Mutations in a minibinder against the nuclease YajD

The surface this binder covers on YajD, a putative HNH nuclease from Clostridium, is made of two helical stretches and the loops that follow them. It mixes nonpolar side chains with tyrosines, asparagines and a few charged residues.

Target sequence: MGNRRMMECKSKNCYELTRNESGYCDLHLEEFETKEKERRKRFIERYNKENKYNKFYGSQKWKRLREYVLCRDNYLCQDCLKNNVIKEATEVHHIEKIRLAWDKRYDPDNCISLCSECHKKRDYEKR

Starting binder, 79 residues: MVININKYTQEELEQMVEDSLPFVEMVTQMAKNGTPISKKEFLRAMIYLELLYIVFGGEAADTGRAIIDFIQSKWREQQ

The two are predicted to dock like this:
């Protein structure tokens, strides 16, 4: 590829020009390597975190817990019932977010059956 | 199906429960006979039995809970 443009080095307060694909001049390649290692580390940590939650929600243990909670709640939205409205539940909601309380992810007392609307309302209130 | 109890008088709610009983009895008989229960039939029965529980209370509520538990157990066996 003969089309890589000259650009200013990405290092703070460096005004050297470079054609390096990294965007760092030859004098700051070590800085590039350090930043690239940090970027890779953060990507792996985020991937592992998201993989943990995807694995949990796809697990048979979660699916069994979800069905247990729906059955306990008669497949009815518990928040709607508190307002004298009888409506089907379609979601099982963690009262404490599992991101904040991972140890309670399988605790049925940390789960409640909700309709889509009430589920969204609780998510908004928790932010 | 959604029932907002606040929109009805007690007499209207009692009539709604009365009107639902043939459907609840049909689903109960399906559970007894091993006839497959559809999701729509199951959910409608749960709604009607919850209405019964809220409207009447007392011994009627205990009977309604027992019917709920029975229908749920049979529906889970289908799944």

The binder's N-terminal loop forms backbone hydrogen bonds with target Asn84 and Ile86. Its second helix lies across target Tyr75, Leu76, Leu81, Ile86 and Glu88, and its third reaches Cys71 and Asn74. All structures and mutation effects here are inferred from computer predictions rather than measured. Each candidate is made from the current lead, initially the starting binder, and compared with it.

1. Would Leu51Phe strengthen the binder's grip on the target? No, the predicted grip is far weaker. Either side chain at this second-helix position touches target Ile86, but with phenylalanine, neighbouring binder Glu50 loses its own contact with Ile86. The ring may be too bulky for the shared space.

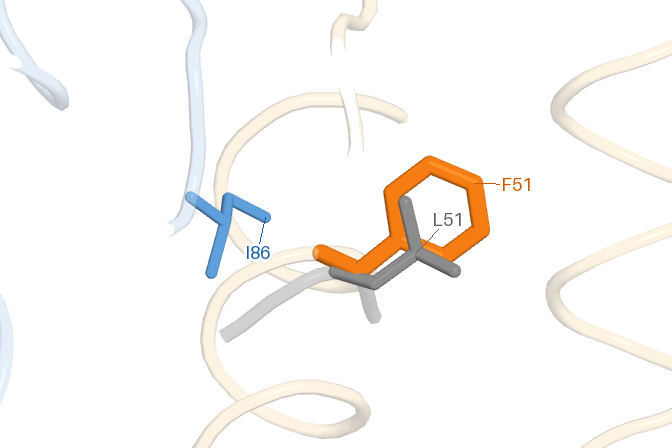
Leu51Phe beside target Ile86, with the old side chain gray, the new one orange and the target residue blue. Only one of the repeated predictions is pictured each time, with dashes for its possible hydrogen bonds; the description keeps to bonds found in a majority of the models.

2. Which way does binding move with Asn4Trp and Ile54Arg? Upward: predicted binding improves, and this candidate becomes the current lead. Binder loop position 4 still rests on target Val85. In the second helix, Arg54 trades isoleucine's contact with target Ile86 for packing against Leu81 and hydrogen bonds to Asn84 and the Leu81 backbone. Binder Arg76 also gains contact with target Tyr68. Arginine's reach and polar tip plausibly help, though either mutation could account for the gain.

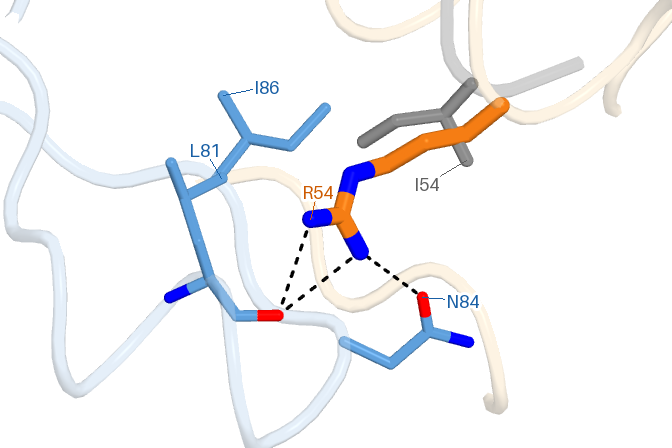
Ile54Arg with target Leu81, Asn84 and Ile86.

3. Do Asn6Ser and Glu50Lys damage the interface? Yes, binding is expected to suffer greatly. In the current lead, loop residue Asn6 hydrogen-bonds to target Asn84, and second-helix Glu50 lies against target Leu76, Leu81 and Ile86. The candidate cannot be placed reliably on the target. Reversing a charge is the more drastic change, but this pair alone cannot establish the cause.

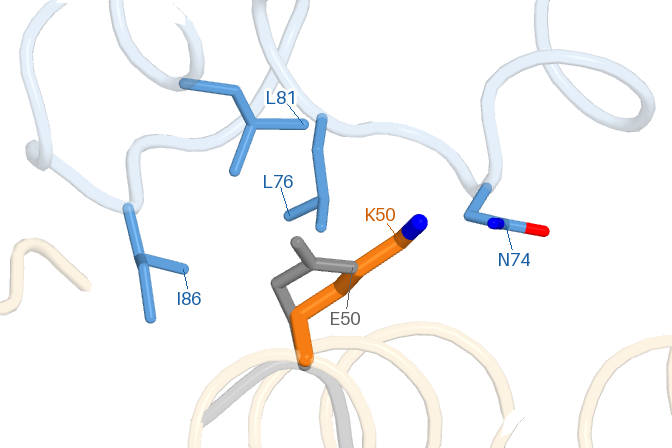
Glu50Lys with target Asn74, Leu76, Leu81 and Ile86.

4. Would Ile5Met with Leu43Ile tighten the grip? No, modelled binding stays roughly where it was, and neither is kept. Met5 preserves the binder loop's backbone bond to target Asn84 and its packing against Asn84 and Ile86. Second-helix Ile43 still meets target Tyr75 and Glu88. These nonpolar swaps seem tolerated together, although binder Asn6 loses its hydrogen bond to Asn84.

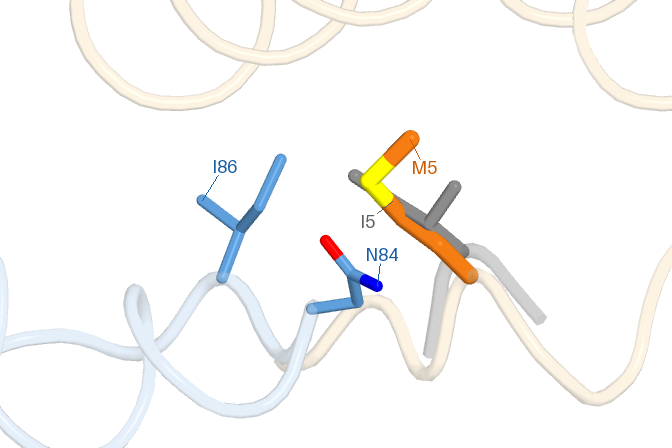
Ile5Met beside target Asn84 and Ile86.

5. In which direction do Ile3Tyr and Arg54Tyr shift binding? Steeply downward, the prediction says. Binder Ile3 normally pairs its backbone with target Ile86, while Arg54 bonds to target Leu81 and Asn84. With two tyrosines, no dependable arrangement emerges, so there are no new contacts to show which ring fits poorly.

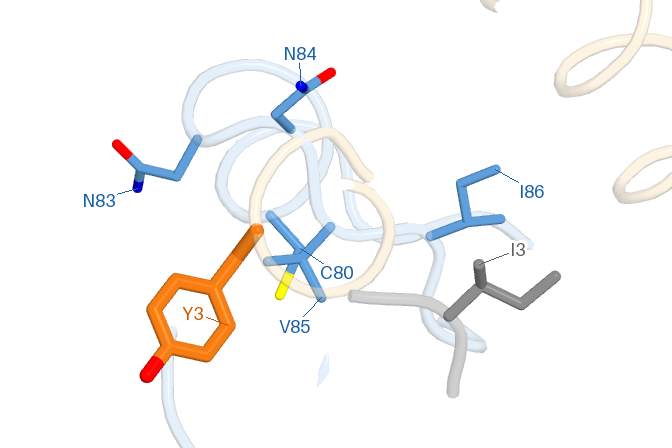
Ile3Tyr laid onto the earlier design's pose, near target Asn83, Asn84, Val85 and Ile86.

6. Does Ile47Trp harm the interface? Yes, computed binding suffers badly. Ile47, in the binder's second helix, sits against target Ile86, and tryptophan touches both Ile86 and Leu76. Touching more is not the same as fitting better: the large ring probably crowds a site suited to something smaller.

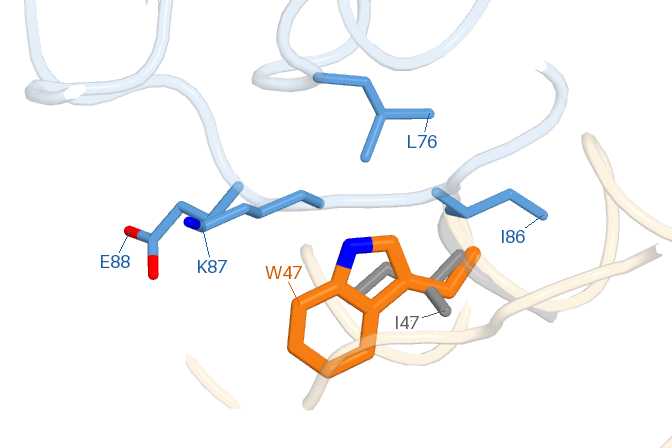
Ile47Trp with target Leu76, Ile86, Lys87 and Glu88.

7. Would Met46Gly give a firmer hold? No, it weakens the predicted hold. Second-helix Met46 leans on target Asn74, whereas glycine only grazes Asn74 and Leu76. Removing the side chain likely costs packing, and glycine's flexibility may also destabilize the helix.

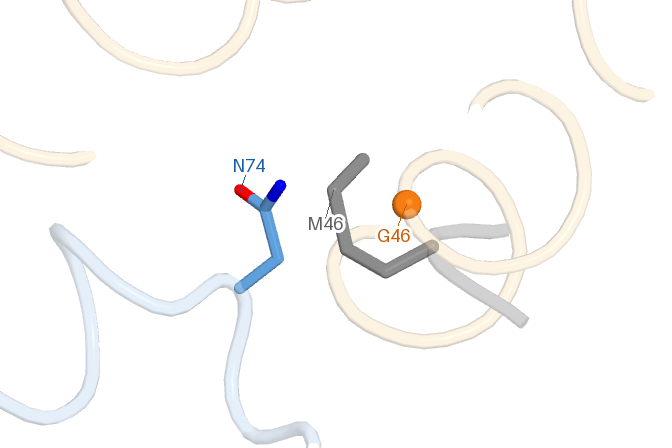
Met46Gly beside target Asn74.

8. Where does binding go with Ile3Val and Phe42Met? Downward: it is predicted to deteriorate sharply. Binder Val3 keeps the backbone bond to target Ile86 and adds packing there. In the second helix, Phe42 touches target Asn74 and Tyr75, but methionine reaches only Tyr75. Binder Asn6 and Gln72 also lose hydrogen bonds to target Asn84 and Cys71, respectively, and binder Lys39 leaves Tyr75. This suggests a broad loosening that cannot be assigned to either mutation.

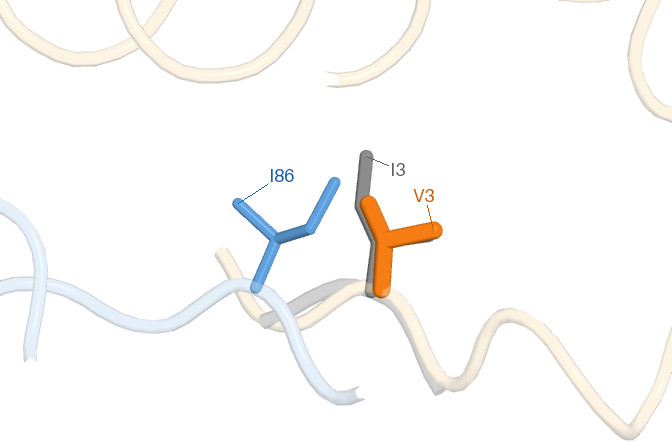
Ile3Val beside target Ile86.

9. Is Lys39Leu damaging to the interface? Yes, binding is expected to suffer. Lys39, in the binder's second helix, rests against target Tyr75, while leucine finds no consistent partner. Lysine's long, flexible chain may reach the aromatic ring more easily, and its charge could suit nearby target Glu88.

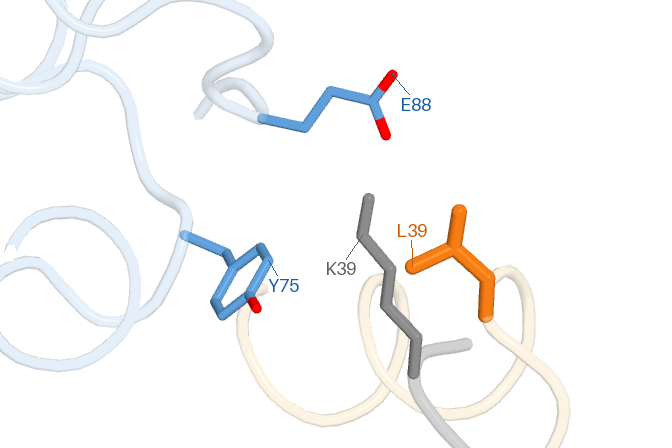
Lys39Leu with target Tyr75 and Glu88.

10. Would Ile3Leu and Ile47Trp together strengthen the grip? No, the modelled grip is much weaker. Both original isoleucines engage target Ile86, one by a backbone bond and the other by packing, and the candidate has no trustworthy bound position. Ile47Trp is very costly alone, so it may suffice to explain this result.

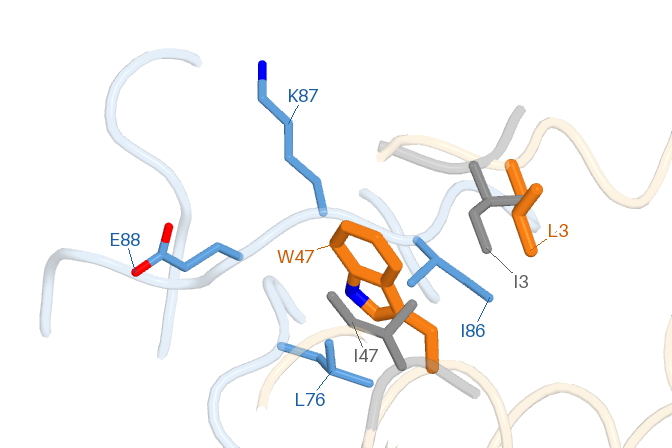
Ile3Leu and Ile47Trp with target Leu76, Ile86, Lys87 and Glu88.

11. Which way does Arg76Ile move binding? Neither way appreciably, by prediction, so the current lead stands. This third-helix position switches its contact from target Tyr68 to Cys71, and binder Gln72 gains a hydrogen bond to the backbone of target Arg72. A positive charge appears dispensable here.

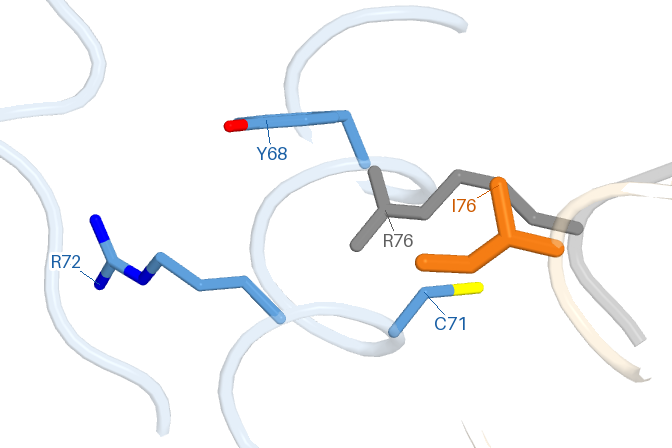
Arg76Ile with target Tyr68, Cys71 and Arg72.

12. Do Ile5Gln and Met46Ser hurt the interface? Yes, predicted binding falls a long way, and the binder's placement becomes uncertain. In the current lead, Ile5 packs against target Asn84 and Ile86, and Met46 against target Asn74. Both mutations replace nonpolar side chains with polar ones, so either or both may undermine that packing.

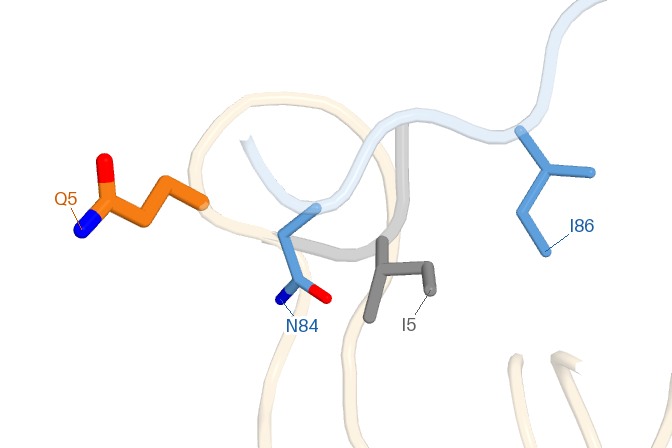
Ile5Gln laid onto the earlier design's pose, beside target Asn84 and Ile86.

13. Would Val2Leu with Leu51Phe improve the hold? No, the computed hold weakens greatly. Binder loop residue Val2 ordinarily touches target Lys87, and Leu51 touches target Ile86, but this candidate yields no reliable complex. Leu51Phe already does heavy damage alone, leaving the effect of Val2Leu unknown.

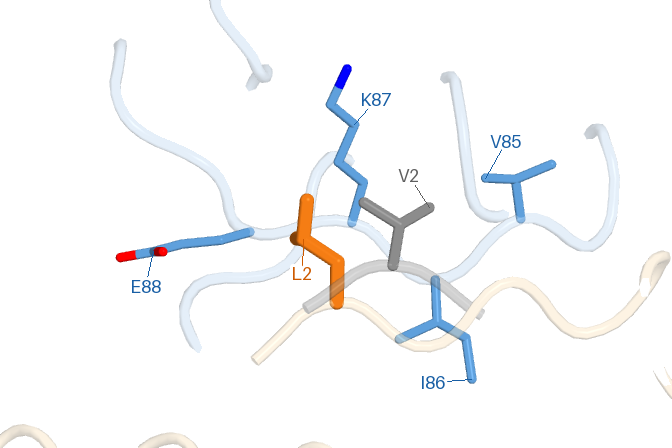
Val2Leu with target Val85, Ile86, Lys87 and Glu88.

14. What direction does binding take with Ile3Met and Arg54Glu? Downward, by a large predicted margin, with no convincing docked position. Binder Ile3's bond to target Ile86 uses backbone atoms that methionine also has. Glutamate, however, cannot donate the hydrogen bond that Arg54 gives to the target Leu81 backbone. That makes it a plausible cause, though it is not tested separately.

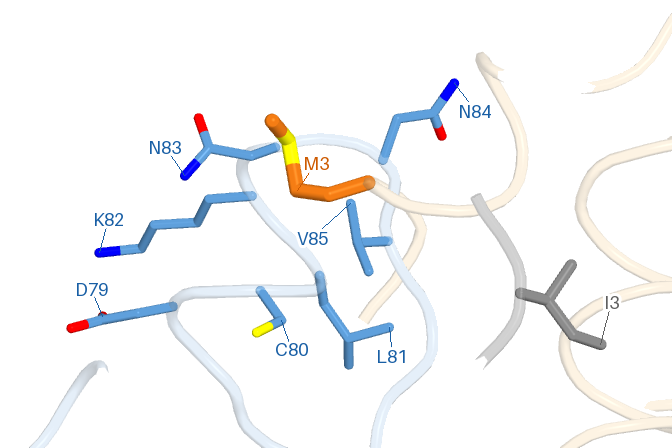
Ile3Met laid onto the earlier design's pose, with target residues Asp79 through Val85.

15. Does Ile5His damage the interface? Yes, modelled binding suffers severely, and no bound arrangement is credible. Binder Ile5 both hydrogen-bonds to the target Asn84 backbone and packs against Asn84 and Ile86. Since methionine is tolerated in candidate 4, the site probably prefers a nonpolar chain to histidine's polar ring.

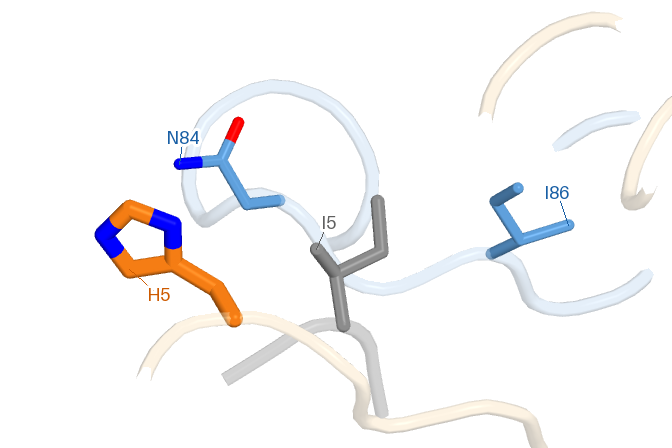
Ile5His beside target Asn84 and Ile86.

16. Would Ile47Lys secure a stronger grip? No, the expected grip is far weaker, and where the binder would sit is unclear. Lysine puts a charge where isoleucine meets nonpolar target Ile86. Burying that charge without a partner is likely expensive.

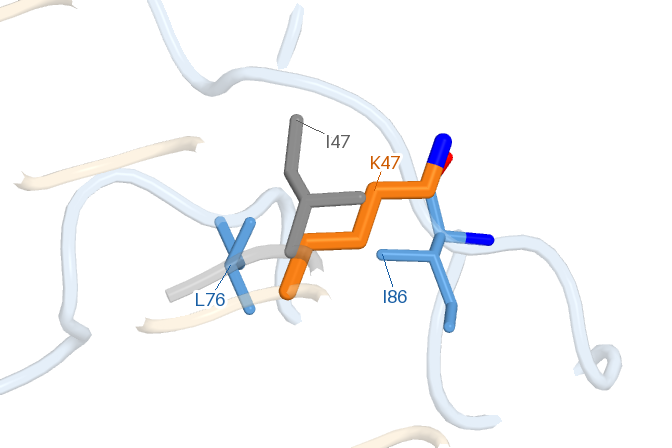
Ile47Lys laid onto the earlier design's pose, near target Leu76 and Ile86.

17. Which way does binding shift with Leu43Val? Upward: computed binding improves, and Val43 joins Trp4 and Arg54 in the current lead. Valine touches target Tyr75 and Glu88 just as leucine does, so the contacts do not explain the gain. A shorter side chain might let the second helix settle more comfortably.

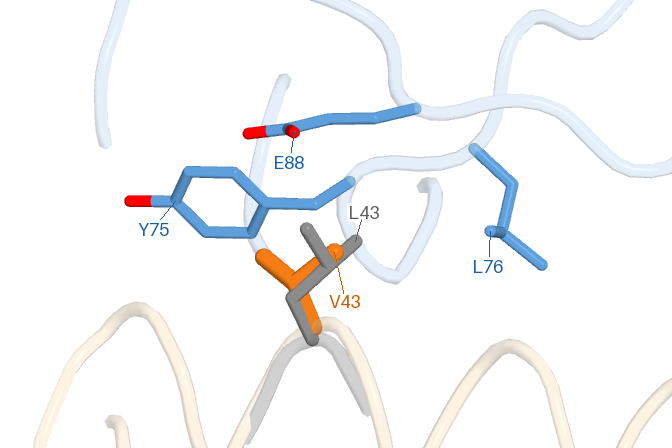
Leu43Val with target Tyr75, Leu76 and Glu88.

18. Does Asn6Ser alone harm the interface? No, binding is predicted to hold about level, and Asn6 is retained. Asparagine packs against and hydrogen-bonds to target Asn84, which serine merely brushes, so those contacts seem to contribute little. This points to Glu50Lys as the likely problem in candidate 3, although that binder lacks Val43.

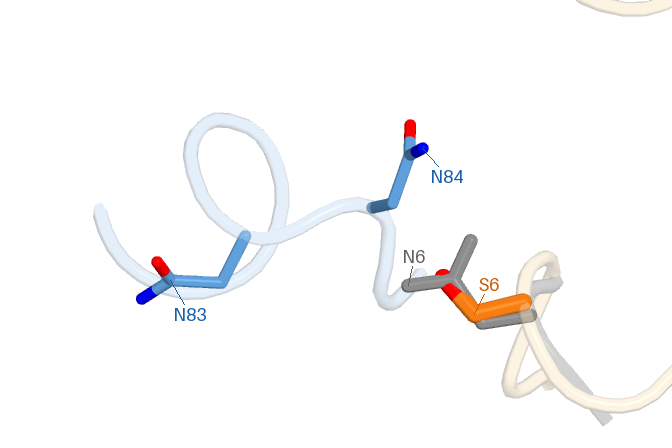
Asn6Ser beside target Asn83 and Asn84.

19. Would Ile47Val and Arg54Phe strengthen the grip? No, they weaken it in the prediction. Binder Val47 still touches target Ile86. Phe54 lies against target Leu81, Asn84 and Ile86 but cannot make arginine's hydrogen bonds, and binder Asn6 loses its bond to Asn84. Lost polar contacts or looser packing by valine could be responsible.

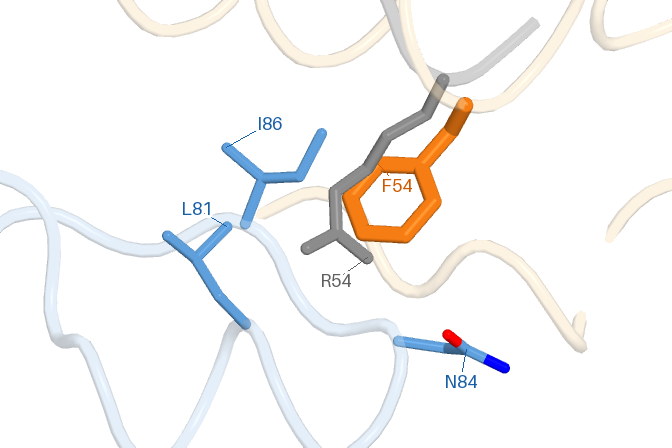
Arg54Phe with target Leu81, Asn84 and Ile86.

The best design overall is candidate 17, carrying Asn4Trp, Leu43Val and Ile54Arg. It is predicted to bind far better than the start, with a confidently modelled interface.

Final binder: MVIWINKYTQEELEQMVEDSLPFVEMVTQMAKNGTPISKKEFVRAMIYLELLYRVFGGEAADTGRAIIDFIQSKWREQQ

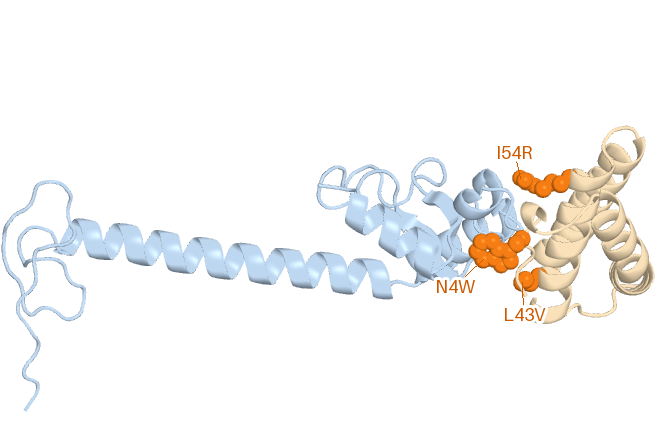
The final complex, with the target pale blue, the binder pale orange and side chains that differ from the start as orange spheres.

What does this target want from a binder? The predictions favor nonpolar side chains of moderate size around target Ile86, supplied by binder Ile5, Ile47 and Leu51, alongside backbone pairing from binder positions 3 and 5. They favor keeping Glu50, and they appear to favor a long hydrogen-bond donor at 54 facing target Leu81 and Asn84, though Arg54's benefit is never separated from Trp4's.

Around target Asn74 and Tyr75, the predictions favor binder Lys39, Met46 and a compact valine at 43, with Phe42 probably worth retaining. Binder positions 6 and 76 look more forgiving. The changes they disfavor are bulky rings at 47 or 51, lysine at 47 and probably 50, polar side chains at 5, leucine at 39 and glycine at 46.